Interviewer: What is the target, and where does the binder sit?

Designer: It is a pentapeptide repeat-containing protein from Pseudomonadota, possibly a single domain of it. The site is mostly loops, with a small hydrophobic patch among polar and charged side chains.

Interviewer: The target sequence is: MISLCFETGECRVFDQDNLPGANLDGLSLHRAQFDGLDARATTFIGSDLRNASFIEADLTAADMRGATLANALFNGARLRNVDLSRALAASADFSGADLRAANLAEADIGGAVFKGSNLCGADLRARRIEKAEFQLAMFNDSTRWPAGFDPVAQGAVRQSDDSAFEVPSEEIL

The starting minibinder, of 66 residues, is: MTREERRERKRRAYFLRRYIRIVEALANPDNPFFEPDPDDEEEVAPYEKTPETIERLKREYEEMLR

Structure prediction before any mutation:
């Protein structure tokens, strides 16, 4: 059994052994609080997470495909390899989040904030990207952008240090 | 200030930022990025939704993040 508390102060119990790897698909999780929790590999496919808080949560490899995330807070969250494809993430706050290798393809990110986030290797072929903020967001040659989008003009910073994906083959060898 | 206290202050600042975006959306119907939520309207109902209030809250947010 896991207990999730909401911004309203109410808490609900879910029939899951542990949060990591849990199935929270298709649920009404509006304003749910996951701050600092370990939600690695948890699935939220199609869930309503509007205004939910994931501040400093570990969402590594979580599956959030098609989730509704308007105004959700991901400040400082670990989101490596997260699947956010087709998510509705309008005005979500990813400031300082680690989004390496995250999939945001076809997500709606209008008004979303990526200030200081790590986007190396991420797929940012998202909708309404021109309305998102990228000041000091980090990206590399593996990051995917929509045709015609210039991340540097939007204040993002190209990195050559994406060693999580591109170990120098040596030398190398 | 301790490291834990600074982290909690930042956390509260992030909630304040989301709060500011809700107030902005309710004050300006031209903002297409906010999806209205009845609970949001109730939460911010006591506050005057003026440009002056929004600017004050934005300054507080920036100060809390330092």
């Amino acid at each position: 059994m896991i207990s999730l508390c909401f911004e309203t102060g109410e808490c609900r119990v879910f029939d899951q052994d542990n949060l990591p790897g849990a199935n929270l698909d298709g649920l009404s999780l509006h304003r749910a609080q996951f701050d600092g929790l370990d939600a690695r590999a948890t699935t939220f496919i199609g869930s309503d997470l509007r205004n939910a808080s994931f501040i400093e949560a570990d969402l590594t490899a979580a599956d959030m495909r098609g989730a509704t995330l308007a105004n959700a807070l991901f400040n400082g969250a670990r989101l490596r390899n997260v699947d956010l494809s087709r998510a509705l993430a309008a005005s979500a706050d990813f400031s300082g989040a680690d989004l390496r290798a995250a999939n945001l393809a076809e997500a709606d990110i209008g008004g979303a904030v990526f200030k200081g986030s790590n986007l190396c290797g991420a797929d940012l072929r998202a909708r309404r990207i021109e309305k998102a903020e990228f000041q000091l967001a980090m990206f590399n040659d593996s990051t995917r952008w929509p045709a015609g989008f210039d991340p540097v003009a939007q204040g993002a910073v190209r990195q050559s240090d994406d060693s999580a994906f591109e170990v120098p083959s040596e030398e190398i060898l | 200030m301790t490291r834990e206290e600074r982290r909690e202050r930042k956390r509260r600042a992030y909630f304040l930022r989301r709060y500011i975006r809700i107030v902005e959306a309710l004050a300006n119907p031209d903002n297409p990025f906010f999806e209205p939520d009845p609970d949001d309207e109730e939460e911010v109902a006591p506050y005057e939704k003026t440009p002056e209030t929004i600017e004050r809250l934005k300054r507080e947010y920036e100060e809390m993040l330092r």

How are substitutions judged?

Designer: Each step is compared with the reference, the best design so far. Structures and effects on binding alike are computed from a model's assessment of the interface, not measured.

Interviewer: What does Arg11Lys/Tyr14Ala do in the binder's first helix?

Designer: It is far inferior by the score and is dropped. Arg11 forms a salt bridge with target Asp35 and touches target Ile55, while Tyr14 lies against target Ile55 and Asn75. The variant has no reliable placement, and neither substitution can be blamed alone.

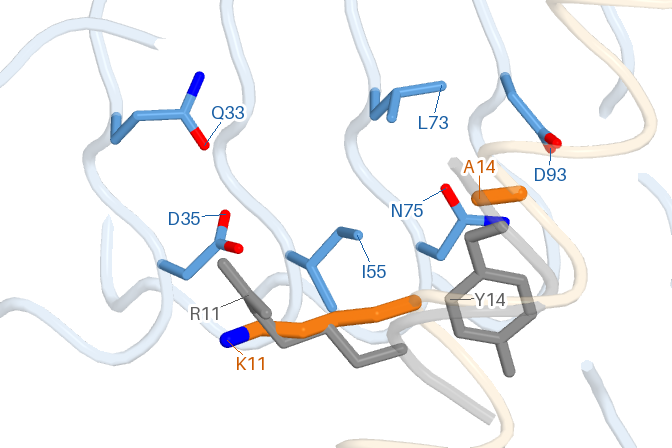
Arg11Lys/Tyr14Ala near target Asp35, Ile55 and Asn75, with old side chains gray, new ones orange and target residues blue. These views use one predicted model apiece and draw its polar contacts as dashes; the text follows the consensus of the predictions, so the two can differ.

Interviewer: And Asp30Glu/Phe33Asn, in the loop after that helix?

Designer: That is superior by the score and becomes the reference. Phe33 rests on target Gly110, Gly111 and Lys131, whereas Asn33 makes a backbone hydrogen bond to target Arg128. A small polar residue may suit this edge, though position 30 could contribute despite having no stable contact.

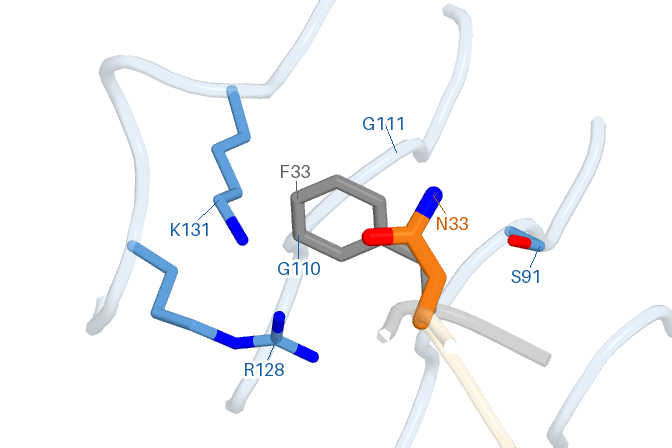
Phe33Asn near target Gly110, Gly111, Arg128 and Lys131.

Interviewer: What about Tyr14Ala/Arg18Glu, in the first helix?

Designer: By the score it is far inferior, so it is discarded. Arg18 pairs with target Glu7, hydrogen bonds to the backbone of target Asn51 and lies across target Asn71 and Leu73. The variant cannot be placed reliably. Glutamate plausibly repels target Glu7, but the Tyr14 ring is gone too.

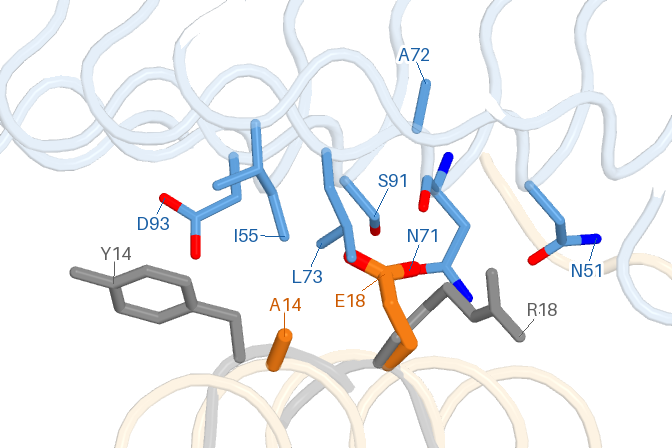
Tyr14Ala/Arg18Glu laid onto the earlier pose, near target Asn51, Ile55, Asn71 and Leu73.

Interviewer: How does Arg11Lys/Arg17Lys fare on the same helix?

Designer: It scores about level, and the reference stays. Lys11 trades the salt bridge to target Asp35 for contact with target Ile55. Arg17 reaches target Asp93, Glu133 and Val113, while Lys17 keeps only the Asp93 bridge. The lost contacts seem dispensable here.

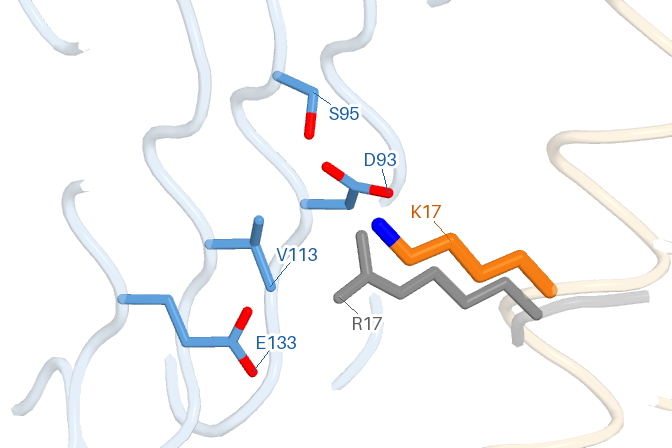
Arg17Lys near target Asp93, Val113 and Glu133.

Interviewer: And Tyr14Ile/Phe34Ser, in the helix and loop?

Designer: The pair is inferior by the score and is not kept. Ile14 retains tyrosine's partners and adds target Leu73 and Leu173, but Ser34 loses the ring's contacts with target Ala70, Asn71 and Ser91. The binder also shifts, so the cause is hard to assign.

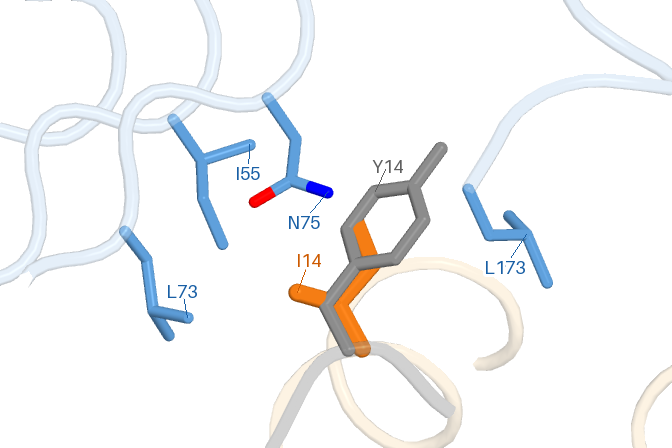
Tyr14Ile near target Ile55, Leu73, Asn75 and Leu173.

Interviewer: What comes of Asp40Thr/Lys49Arg, in the second helix and the loop beyond?

Designer: It is superior by the score, and both carry forward. Asp40 has a salt bridge to target Arg31 and a hydrogen bond to target Asn51, while Thr40 only grazes target His30 and Asn51. Neither residue at 49 holds a contact. The binder loop around Asn33 changes its contacts, but nothing clearly explains the gain.

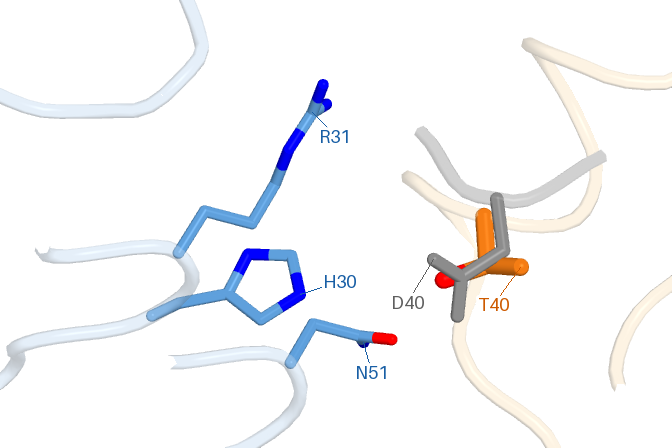
Asp40Thr near target His30, Arg31 and Asn51.

Interviewer: And Arg18Glu/Glu43Ser, across the first two helices?

Designer: Far inferior by the score, it is rejected. It removes the salt bridges from Arg18 to target Glu7 and from Glu43 to target Arg31, and no dependable binding arrangement emerges. Charge reversal at 18 is again a suspect.

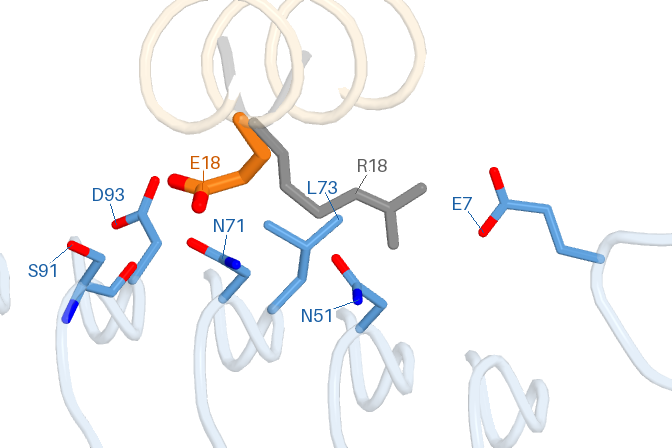
Arg18Glu laid onto the earlier pose, near target Glu7, Asn51, Asn71 and Leu73.

Interviewer: What about Phe15Tyr/Glu43Met, in those same helices?

Designer: This is far superior by the score and becomes the reference. Tyr15 keeps phenylalanine's contacts with target Glu7, Ser53, Ile55 and Leu73, and adds hydrogen bonds to target Gln33, Asp35 and Ser53. Its hydroxyl appears to suit the polar rim of the hydrophobic patch. Met43 replaces a salt bridge with packing against target Arg31 and Asn51. Either substitution, or both, could supply the gain.

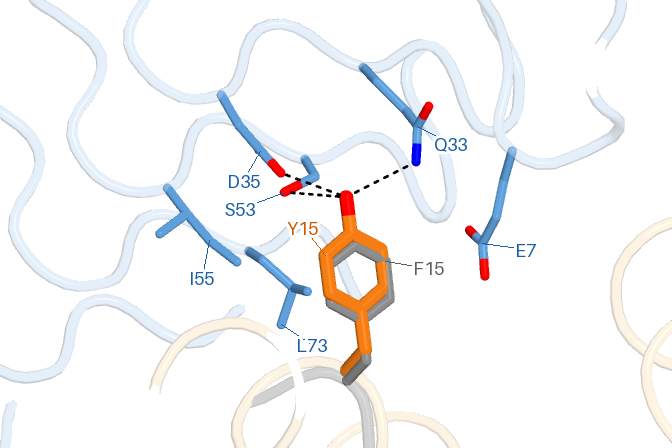
Phe15Tyr near target Gln33, Asp35, Ser53, Ile55 and Leu73.

Interviewer: How does Arg7Lys/Tyr14Ala do, in the first helix?

Designer: The score is essentially unchanged, so the reference holds. Lys7 preserves the salt bridge to target Glu56. Ala14 still touches target Asn75 but loses target Ile55 and Leu173. The ring is thus dispensable here, perhaps because the interface now has more support elsewhere.

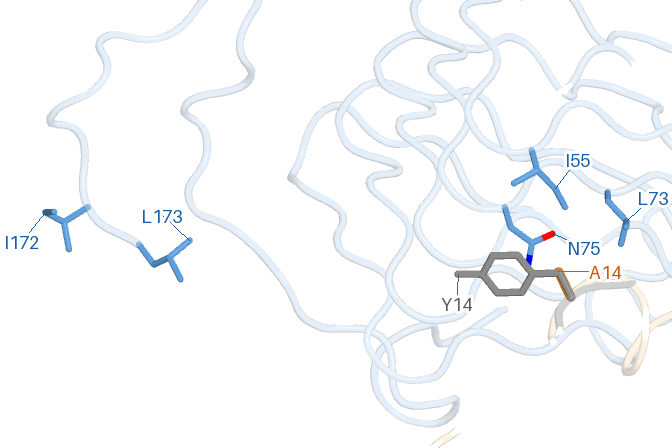
Tyr14Ala near target Ile55, Asn75 and Leu173.

Interviewer: And Arg12Gln/Leu26Ile, also in that helix?

Designer: It roughly ties with the reference and is not adopted. Neither position engages the target consistently before or after, which probably explains the tolerance.

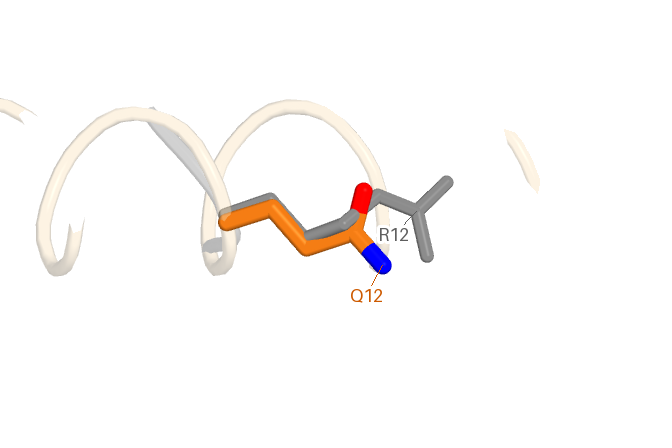
Arg12Gln, with no target residue close enough to draw.

Interviewer: What does Arg17Glu/Asn31Ser do, in the helix and following loop?

Designer: By the score it is inferior, and it is dropped. Arg17 pairs with target Asp93 and bonds to the backbone of target Leu173. Glu17 instead puts a negative charge beside that aspartate. Since lysine is tolerated, charge likely matters, though Ser31 also loses a faint contact with target Lys131.

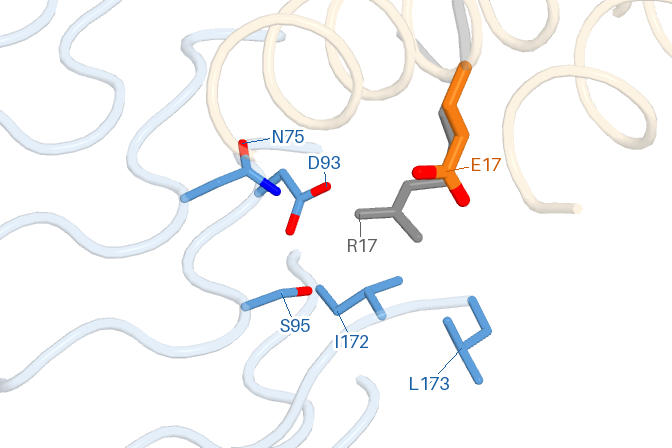
Arg17Glu near target Asp93 and Leu173.

Interviewer: And Ile22Gln/Asn31Val, in the same helix and loop?

Designer: That is far inferior by the score and is set aside. Ile22 rests against target Asn71, whereas Gln22 hydrogen bonds to target Asn51. Val31 loses the light touch on target Lys131, and binder Asn33 loses its bond to target Arg128. A polar contact may be a poor replacement for the packing, but valine could also disturb the loop.

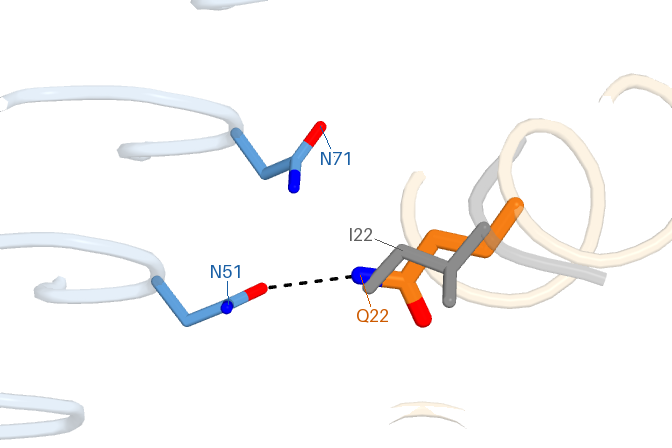
Ile22Gln near target Asn51 and Asn71.

Interviewer: How about Asn33Asp/Thr40Asp, in the loop and second helix?

Designer: It comes out inferior by the score, leaving the reference in place. Asp33 keeps the backbone bond to target Arg128 but leaves target Gly110 and Gly111. Asp40 bonds to target Asn51, as Thr40 now does, and regains the bridge to target Arg31. An added salt bridge does not guarantee better predicted binding.

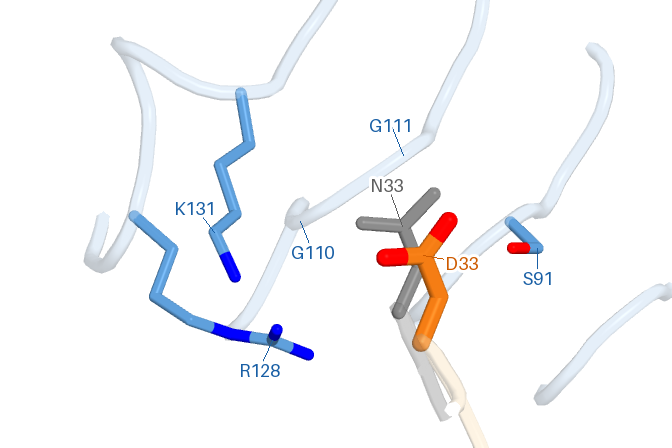
Asn33Asp near target Gly110, Gly111 and Arg128.

Interviewer: And Ala13Tyr/Arg21His, in the first helix?

Designer: The variant is inferior by the score and is not kept. Ala13 brushes target Leu173, while Tyr13 finds no lasting partner. Arg21 bonds to the backbone of target Ser91, and His21 still bonds to that residue and touches it. Losses elsewhere, including binder Lys10's bond to target Ser169, offer no clear explanation.

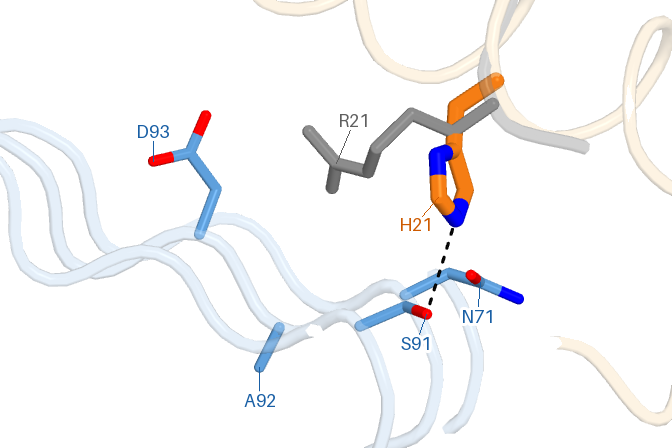
Arg21His near target Asn71, Ser91 and Asp93.

Interviewer: What happens with Arg18Phe/Asn33Ser, in the helix and loop?

Designer: It is far inferior by the score and is discarded. Phe18 still lies on target Asn71 and Leu73 but lacks arginine's links to target Glu7 and Asn51, suggesting that packing alone is insufficient. Ser33 may share the blame, as it exchanges target Gly110, Gly111 and Arg128 for a backbone bond to target Ser91.

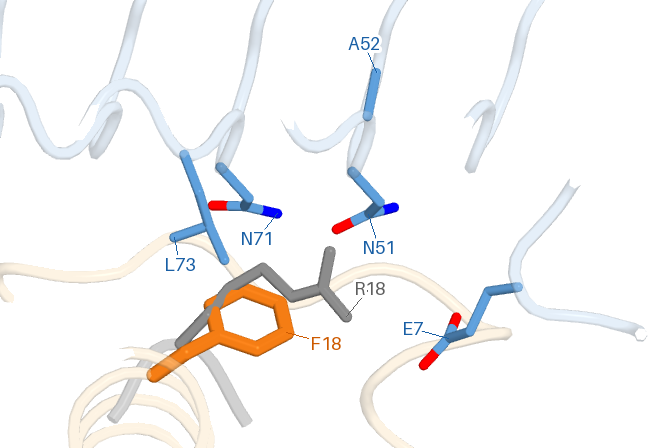
Arg18Phe near target Glu7, Asn51, Asn71 and Leu73.

Interviewer: And Asp39Glu/Leu65Ile, in the second and third helices?

Designer: The score is comparable, and the reference stays. Glu39 keeps the salt bridge to target Arg50, though it loses packing against target His30 and Arg50 and approaches the like charge of target Asp48. Ile65 touches target Leu173 as leucine does. Both seem to preserve the essential chemistry.

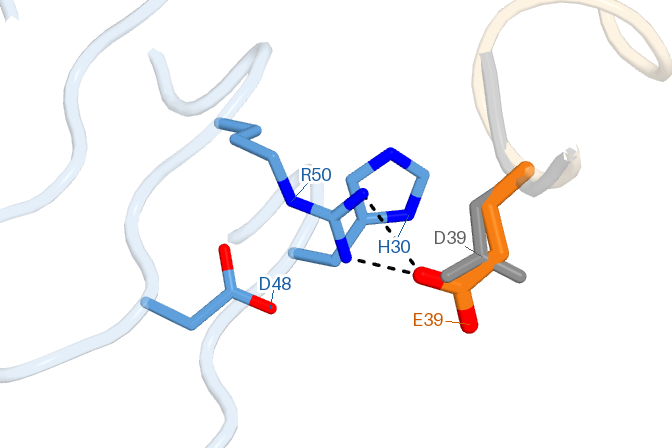
Asp39Glu near target His30, Asp48 and Arg50.

Interviewer: What about Arg18Glu/Met43Ser, in the first two helices?

Designer: By the score it is far inferior, and it is rejected. Arg18's pairing with target Glu7 and Met43's packing against target Arg31 and Asn51 are removed together. As with every variant carrying Glu18, the binder finds no trustworthy position.

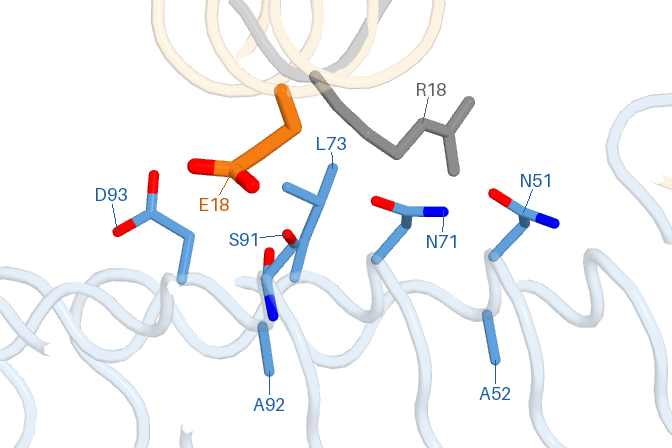
Arg18Glu laid onto the earlier pose, near target Asn51, Asn71 and Leu73.

Interviewer: Which design is best overall?

Designer: The one carrying Phe15Tyr/Asp30Glu/Phe33Asn/Asp40Thr/Glu43Met/Lys49Arg. It is far superior to the start by the score, and its interface is predicted with confidence.

Its sequence is: MTREERRERKRRAYYLRRYIRIVEALANPENPNFEPDPDTEEMVAPYERTPETIERLKREYEEMLR

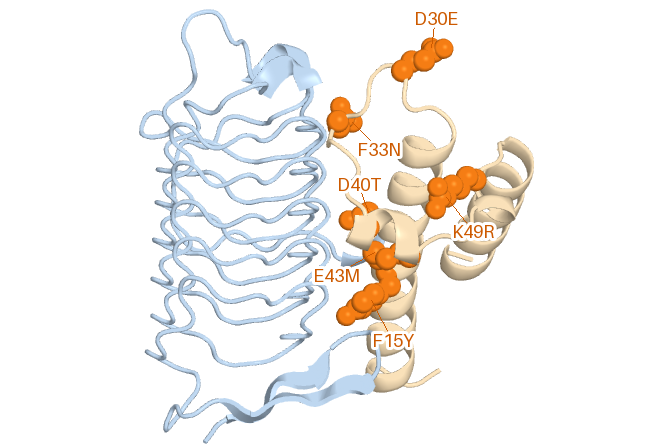
The final complex, with the target pale blue, the binder pale orange and side chains that differ from the start as orange spheres.

Interviewer: So what does this target want from a binder?

Designer: The predictions favor a helix presenting positive charges to the target's acids: Arg18 to target Glu7, and arginine or lysine at 17 and 7 to target Asp93 and Glu56, respectively. They favor Tyr15, whose ring covers target Ile55 and Leu73 while its hydroxyl reaches polar neighbors, and nonpolar Ile22 against target Asn71. Beyond that helix, they favor Asn33 by the target's glycine pair, Phe34 by target Asn71, an acid at 39 for target Arg50, and neutral Thr40 and Met43 near target Asn51.

Because substitutions come in pairs, these individual preferences are inferences. Binder positions 12 and 26 appear tolerant, as does 14 in the final design. The predictions argue against acids at 17 or 33, glutamine at 22 and, most consistently, replacing Arg18.